User: The target is a tetratricopeptide repeat protein from Cytophagales, possibly just one domain of it: MSNLSRIDLLKQFVKDEPDNPFNLYALALEYQNTDVGQAVRYFDQLLAQHPEYLPTYFHAAALQAELEAIEKAQVIYKAGIELATAQNDQHSLRELKNAYQNFLFENDLED

The starting design is an antibody Fv: VH: QVQLQQSGTELKKPGASVKISCKATGYSIKDDAVEWIKQRPGHGLEWIGEILPYLELENYNENFKGKATFTANTSSNTVYMQLSSLTSEDSAVYYCARLAFLKALDYWGQGTLVTVSA VL: DIVMTQSQKFMSTSVGDRVSVTCKASQNNPFATAWYQEKPGQSPKTLIYSASKRASGVPDRFTGSASGTDFTLTITNVQSEDLAEYFCQQSSGITITFGGGTKLEIK

Predicted complex (target, then binder):
């Protein structure tokens, strides 16, 4: 396996451990700065198959906001805040709320 | 408007195979997973597996490994399920459905009845 | 693996009534829980996703709720067109699991 890229290895991990959301998450992160279309597809897959995987929400929403997909970004931020609240994850909740407030300010939105 | 149009009713003998098509309109099959579901009277709904053409992935319920095979033709925006070595237990209605962002299965095909009769 | 149990296979009600369809899951995962309606001669249609959110075009007389691993679809002011089979569903990873279904008859 000497010449496989990190992406090829992660794709194999997704095939080997299809129930592990981390592998899809790692692929989305690998792509987010090099192939935005692929990053969006992996984040969308995470939100569809693993809606309870909290780490997705911050990065997926931020990427959609950068792409000017404002309505989609807002839906993802709000869903992430709901999930962090339900999981009693105060660190993630504060992080998501702060990102969401910055997003609203940058786009002249009110909640 | 998203639609999933399936191929028509199939009547097969035991031991044959069948290939069911599911043509998408209103979206590209490269954008979302397509799930396959089996419905027999008295047995409810049973997930067969999924195909993600853009990710080049197919995932199968363990109970259907070796029974079901998924393929896709992206140029015709169509996914397929082939069922091999048919038995009477394969007599069912088969659905394709789209797995959507934050929604479960938001659009369903109309179903394909497969009857396996000696 | 997820197990979804709908212990009531059949229910009978009248127009204007309130009825609740129940589903017990082996896992407490409301974010990956959905309800479907299958009317006679039609394919399934999504009613509820994320345990309590109504899909587009679903009347507000359909309400989803959750308490731990107990999931409930409540129909108020039942209408004749609500004659259907109702399925719960939960997703965990790639796996999708359905309840056995509850057929609602309307007198």
């Amino acid at each position: 396996m000497s010449n496989l890229s990190r992406i090829d290895l992660l794709k194999q991990f997704v095939k080997d451990e299809p129930d592990n959301p981390f592998n899809l998450y790692a692929l989305a992160l690998e792509y987010q700065n090099t192939d935005v279309g692929q990053a969006v597809r992996y984040f969308d897959q995470l939100l569809a198959q693993h809606p309870e995987y909290l780490p997705t929400y911050f990065h997926a929403a931020a990427l959609q906001a950068e792409l000017e997909a404002i309505e989609k970004a807002q839906v993802i931020y709000k869903a992430g805040i709901e999930l962090a609240t339900a999981q009693n994850d105060q660190h993630s909740l504060r992080e998501l709320k702060n990102a969401y407030q910055n997003f609203l300010f940058e786009n002249d939105l009110e909640d | 408007q998203v639609q999933l149009q399936q191929s028509g009713t199939e009547l097969k003998k035991p031991g044959a195979s069948v290939k069911i098509s599911c043509k998408a309109t209103g979206y590209s099959i490269k954008d979302d997973a397509v799930e396959w579901i089996k419905q027999r009277p008295g047995h409810g709904l049973e997930w067969i597996g999924e195909i993600l053409p853009y990710l080049e992935l197919e995932n199968y319920n363990e109970n259907f490994k070796g029974k079901a095979t998924f393929t896709a033709n992206t140029s015709s925006n169509t996914v397929y399920m082939q069922l091999s070595s048919l038995t009477s237990e394969d007599s069912a209605v088969y659905y394709c459905a789209r797995l959507a962002f934050l929604k479960a299965l938001d659009y369903w095909g109309q179903g394909t009845l497969v009857t396996v009769s000696a | 693996d997820i197990v979804m149990t709908q212990s009531q296979k059949f229910m009978s009600t009248s127009v204007g009534d309130r009825v609740s369809v129940t589903c017990k899951a082996s896992q407490n995962n409301p974010f990956a829980t959905a309800w479907y309606q299958e009317k006679p001669g039609q394919s399934p249609k999504t009613l509820i996703y994320s345990a309590s959110k109504r899909a587009s075009g679903v009347p507000d007389r359909f309400t989803g709720s959750a308490s731990g691993t107990d999931f409930t679809l409540t129909i108020t002011n039942v209408q004749s067109e609500d004659l259907a089979e109702y399925f719960c569903q939960q997703s965990s990873g790639i796996t999708i699991t359905f309840g056995g279904g509850t057929k609602l008859e309307i007198k």

How does it sit on the target?

Reply: All structures and binding outcomes here are computed, not measured. Numbering is sequential along each chain, and residues without a VH or VL label belong to the target.

VH D31 in CDR-H1 forms a salt bridge with R41. In CDR-H2, VH E50 hydrogen-bonds to Q49, while VH L52, Y54 and L55 cover the target's Q38, R41, Y42 and Q45. In CDR-H3, VH L99, F101 and L102 meet the target's L47, A48, V75 and I76. VL F31 lies against E82, L83 and A86, VL K53 pairs with E82, and VL I94 reaches P18 and D19.

User: Does the first trial, VL I94H, enhance binding?

Reply: No, predicted binding is about the same, so the starting design stays. Like isoleucine, histidine at this CDR-L3 position rests on P18 and keeps a backbone hydrogen bond to D19. Its ring seems an adequate stand-in, although VH F101 loses touch with V75.

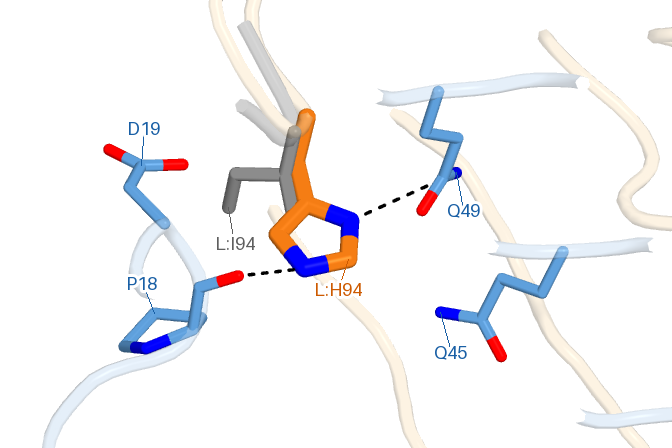
VL I94H near the target's P18 and D19, with the old side chain gray, the new one orange and target residues blue. Throughout, dashed lines are the polar contacts of just the one model drawn; only those that persist from model to model count as bonds in the text.

User: Is VH L99R likely to be harmful to binding?

Reply: No, it is predicted to be beneficial, and this becomes the best design so far. Leucine in CDR-H3 contacts A48, whereas arginine lies along Q49, where a long side chain with a polar tip may fit better. VH F101 trades V75 for D44, VH L102 gains Y57, and VL N29 gains a hydrogen bond to E52, so the benefit may be spread across the interface.

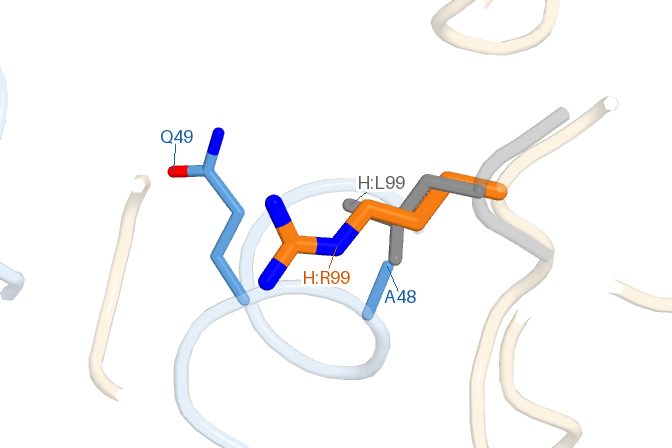
VH L99R with the target's A48 and Q49.

User: Quick sanity check on VL G93S: gain, loss, or wash?

Reply: A large predicted loss. This CDR-L3 glycine makes a backbone-to-backbone hydrogen bond with Q49, and with serine the antibody has no reliable placement. The loop may need glycine's flexibility or lack room for a side chain.

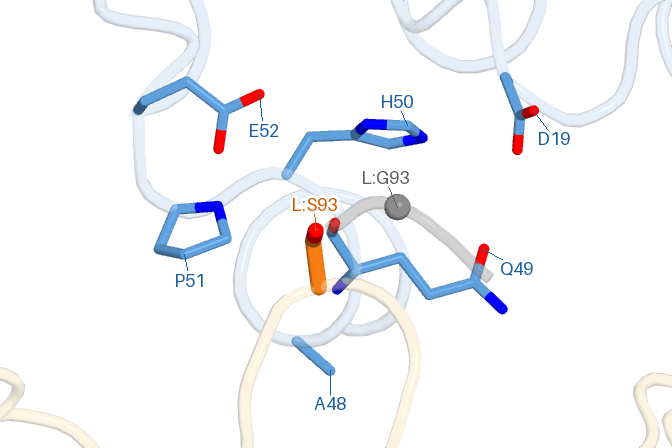
VL G93S beside target residues A48 to E52.

User: Does combining VH Y54N and VH R99S enhance binding?

Reply: No, it sharply reduces predicted binding. VH Y54 normally leans on R41 and hydrogen-bonds to Q45, while VH R99 contacts Q49. The variant cannot be positioned with confidence. Both replacements are shorter and may fall short of their partners, but their effects cannot be separated.

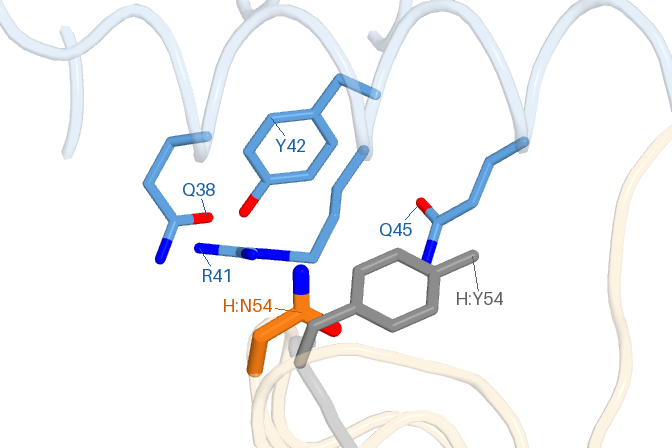
VH Y54N with the target's R41, Y42 and Q45.

User: Is VH Y54F together with VL I94T likely to be harmful?

Reply: Yes, likely very harmful. Phenylalanine contacts R41 and Y42 but lacks tyrosine's hydroxyl, and the bond to Q45 disappears. Threonine leaves P18 and D19 and only grazes Q49. Hydrogen bonds from VH K30 to R41, VL N29 to E52 and VL G93 to Q49 also go. Either substitution could be responsible.

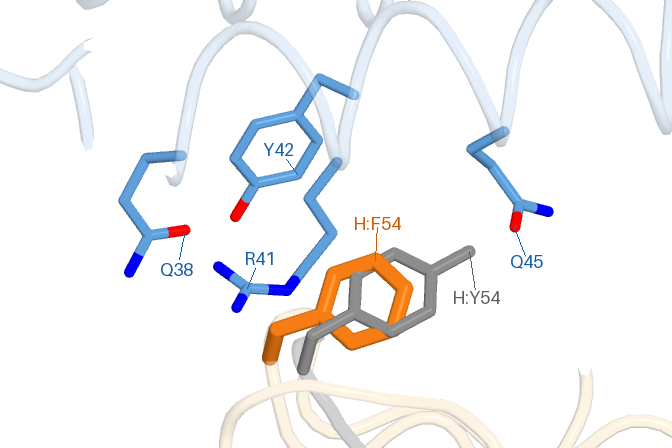
VH Y54F with the target's R41, Y42 and Q45.

User: And VL I94T alone: gain, loss, or wash?

Reply: A large computed loss. Isoleucine's contacts with P18 and D19 give way to an uncertain binding mode. Since histidine is tolerated, threonine may simply be too small to cover this patch. This substitution could account for the previous result, leaving the cost of VH Y54F unknown.

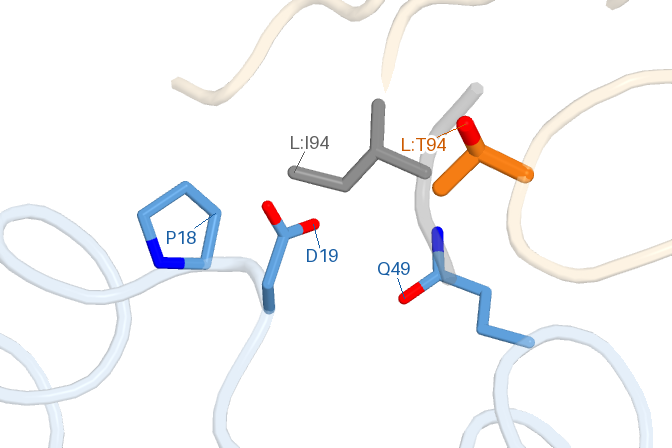
VL I94T with the target's P18, D19 and Q49.

User: Does VH L52F enhance binding?

Reply: No, it reduces predicted binding. Both leucine and phenylalanine at this CDR-H2 position sit against Q45, so the contacts do not explain the drop. The rigid ring may be an awkward fit.

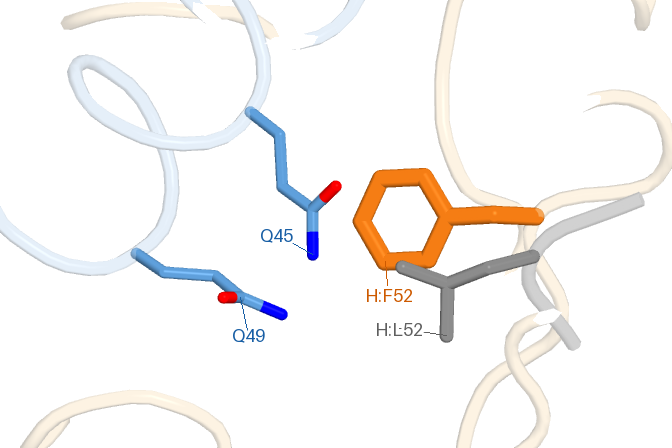
VH L52F with the target's Q45 and Q49.

User: Is VL F31N with VL G93T likely to be harmful?

Reply: Yes, the predicted harm is large, and no dependable complex emerges. VL F31 in CDR-L1 spans P51, E82, L83 and A86, a mostly nonpolar surface that asparagine would cover poorly. Threonine replaces the glycine bonded to Q49, where serine is already costly. This trial cannot apportion the damage.

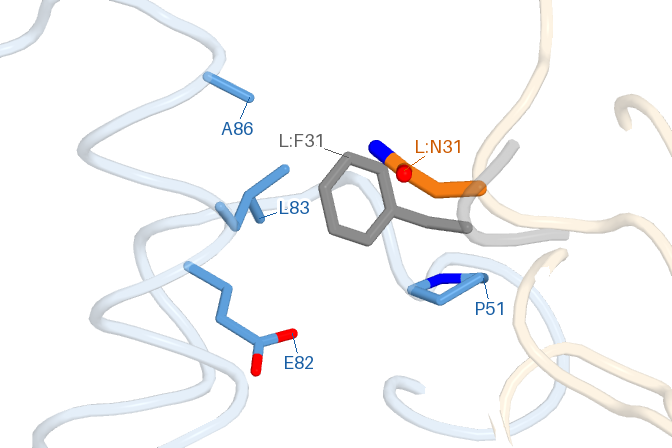
VL F31N near the target's P51, E82, L83 and A86, with the variant laid onto the earlier design's pose.

User: Quick check on VH L102V: gain, loss, or wash?

Reply: A heavy loss in the predictions. This CDR-H3 leucine nestles against L47 and Y57, and its backbone hydrogen-bonds to that of L47. With valine, the docking becomes uncertain. Valine is hydrophobic too, but it is shorter and branches closer to the backbone, so reach and shape probably matter.

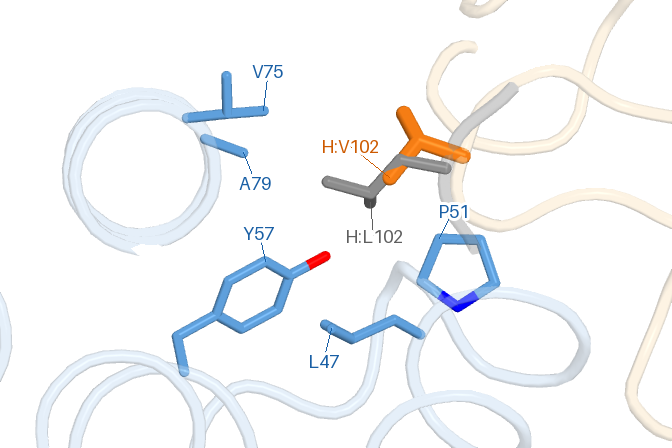
VH L102V with the target's L47 and Y57.

User: Does VH F101L plus VH L102N enhance binding?

Reply: No, predicted binding falls steeply, with no trustworthy pose. The pair removes the ring lying against D44, L47 and K72 and puts a polar amide in place of the leucine beside L47 and Y57. Losing hydrophobic cover around L47 is a plausible cause, though neither substitution is isolated.

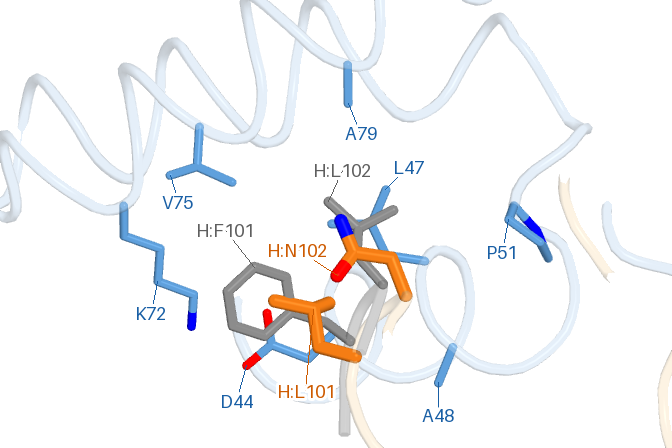
VH F101L and VH L102N with the target's D44, L47 and K72.

User: Is VL F31N on its own likely to be harmful?

Reply: Yes, likely very harmful. Without the ring across P51, E82, L83 and A86, the antibody again has no convincing placement, even with VL G93 intact. That suggests the phenylalanine is an anchor that a small polar side chain cannot replace.

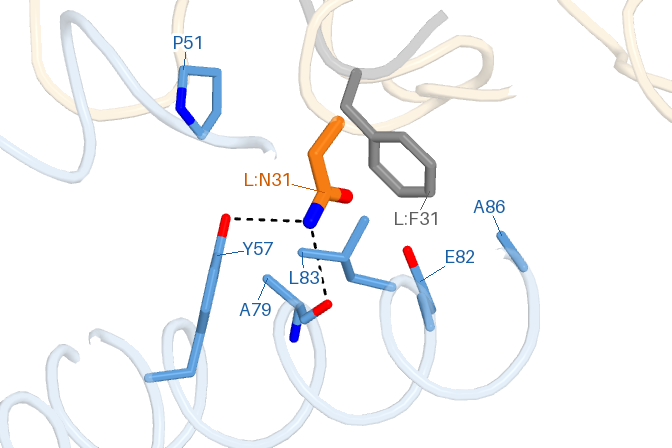
VL F31N with the target's P51, E82, L83 and A86.

User: VH L55K: gain, loss, or wash?

Reply: A large predicted loss. Lysine at this CDR-H2 position still contacts Y42, as leucine does, but the backbone hydrogen bond from VH K30 to R41 is lost. A charged group may be unwelcome near the nonpolar V14 and L24.

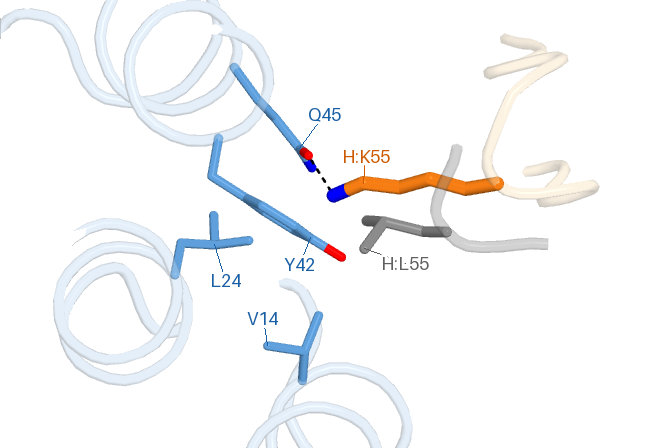
VH L55K with the target's V14, L24, Y42 and Q45.

User: Does VH E50K with VL S92L enhance binding?

Reply: No, predicted binding is essentially unaltered, so the best design so far still carries only VH L99R. Lysine hydrogen-bonds to Q49 as glutamate does, plausibly because a neutral amide can partner either charge. In CDR-L3, serine skims D19 and Q49, and leucine only D19. New contacts from VH Y54 to Q38, VH L55 to R41 and VH L57 to Q45 bring no net benefit.

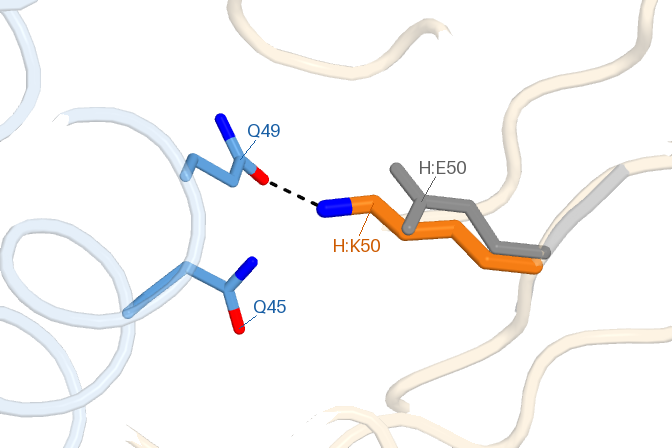
VH E50K with the target's Q45 and Q49.

User: Is VH D31E with VL G93K likely to be harmful?

Reply: Yes, it is predicted to be very harmful. Glutamate keeps the salt bridge to R41 and adds packing and a backbone hydrogen bond there. Lysine loses glycine's bond to Q49 and only brushes A48 and Q49. The pose shifts: VL F31 gains L47 and V75, and VH K103 gains A48, but VH K30, L52 and R99 lose their contacts with R41, Q45 and Q49 respectively. Given the serine result, lysine is the likelier cause, though this pair cannot prove it.

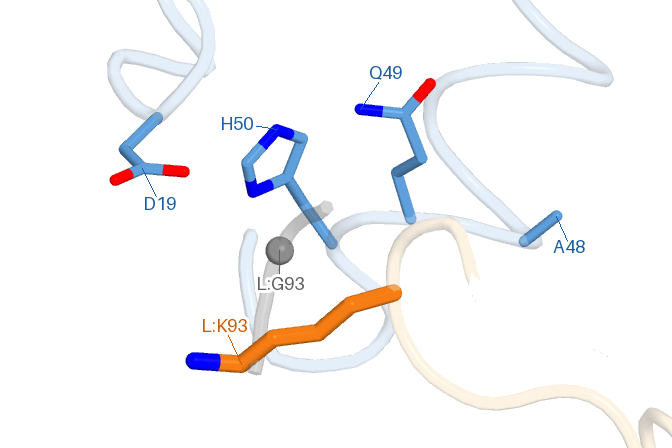
VL G93K with the target's D19, A48, Q49 and H50.

User: Quick check on VH L57T with VL A32L: gain, loss, or wash?

Reply: A predicted gain, and both substitutions join VH L99R in the best design so far. In CDR-L1, alanine scarcely reaches P51, whereas leucine fits against A48 and P51, plausibly filling nonpolar space. VH position 57 in CDR-H2 stays peripheral, with leucine grazing V14 and K15 and threonine just K15.

The pose shifts too. VH E56 gains a salt bridge with K15, VH L55 reaches V14, and VH D31 replaces VH K30 in a backbone hydrogen bond to R41. VH E50 releases Q49, and VH L52 leaves Q45. Neither substitution can take sole credit.

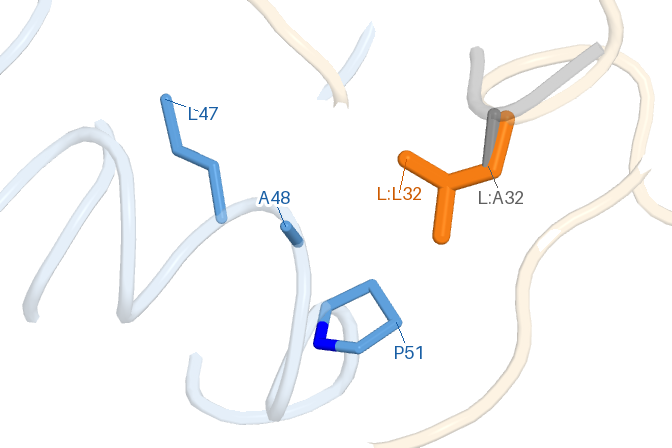
VL A32L with the target's L47, A48 and P51, with the old binder laid onto the new pose.

User: Does adding VL G93D enhance binding?

Reply: No, it reduces predicted binding. In the shifted pose, glycine and aspartate both make only glancing contact with A48 and Q49, and VH Y54 even gains a backbone hydrogen bond to Y42. The contacts do not explain the loss, but a loop that prefers glycine's flexibility would fit every variant tried here.

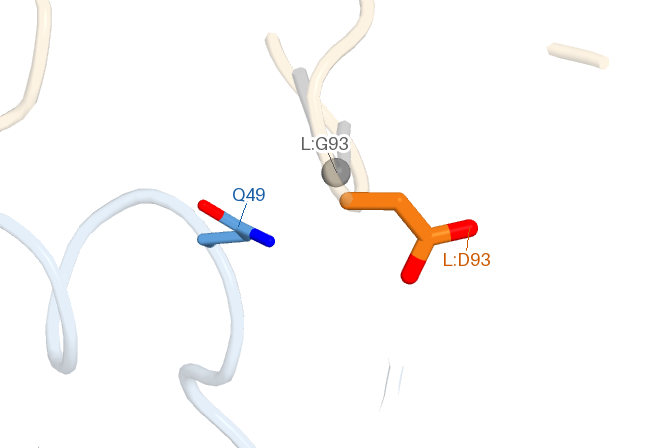
VL G93D with the target's Q49.

User: Which design is best overall?

Reply: The one with VH L99R, VH L57T and VL A32L. Its modelled interface is confident, and its predicted binding is far better than that of the start. Its sequence is: VH: QVQLQQSGTELKKPGASVKISCKATGYSIKDDAVEWIKQRPGHGLEWIGEILPYLETENYNENFKGKATFTANTSSNTVYMQLSSLTSEDSAVYYCARRAFLKALDYWGQGTLVTVSA VL: DIVMTQSQKFMSTSVGDRVSVTCKASQNNPFLTAWYQEKPGQSPKTLIYSASKRASGVPDRFTGSASGTDFTLTITNVQSEDLAEYFCQQSSGITITFGGGTKLEIK

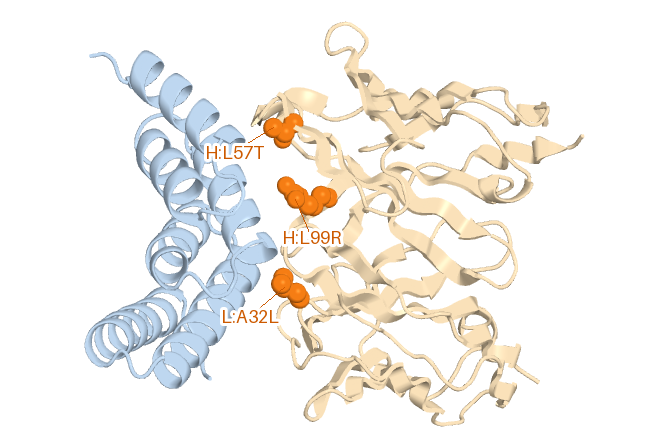
The whole final complex, with the target pale blue, the binder pale orange and the side chains that differ from the start as orange spheres.

User: What does this target want from a binder?

Reply: The predictions favor large hydrophobic side chains on the mostly helical surface around L47. In the final pose, VH L102 covers L47, VH F101 meets K72, V75 and I76, and VL F31 spans L47, Y57, V75 and A79. VL L32 extends that cover to A48 and P51.

On the neighboring surface, they favor nonpolar VH L55 against K11, V14 and Y42. VH Y54 lies against R41 and Y42 and hydrogen-bonds to Q45, while acidic VH D31 and VH E56 pair with R41 and K15, although the individual value of these three is untested. Arginine is preferred to leucine at VH 99, even though it is not a main contact in the final pose. VL 93 does best as glycine, and VL 94 with a sizeable side chain, isoleucine or histidine.

The predictions argue against shrinking VH L102 or VL I94, making VL F31 small and polar, putting a positive charge at VH 55, enlarging VH L52 to phenylalanine, or giving VL G93 a side chain.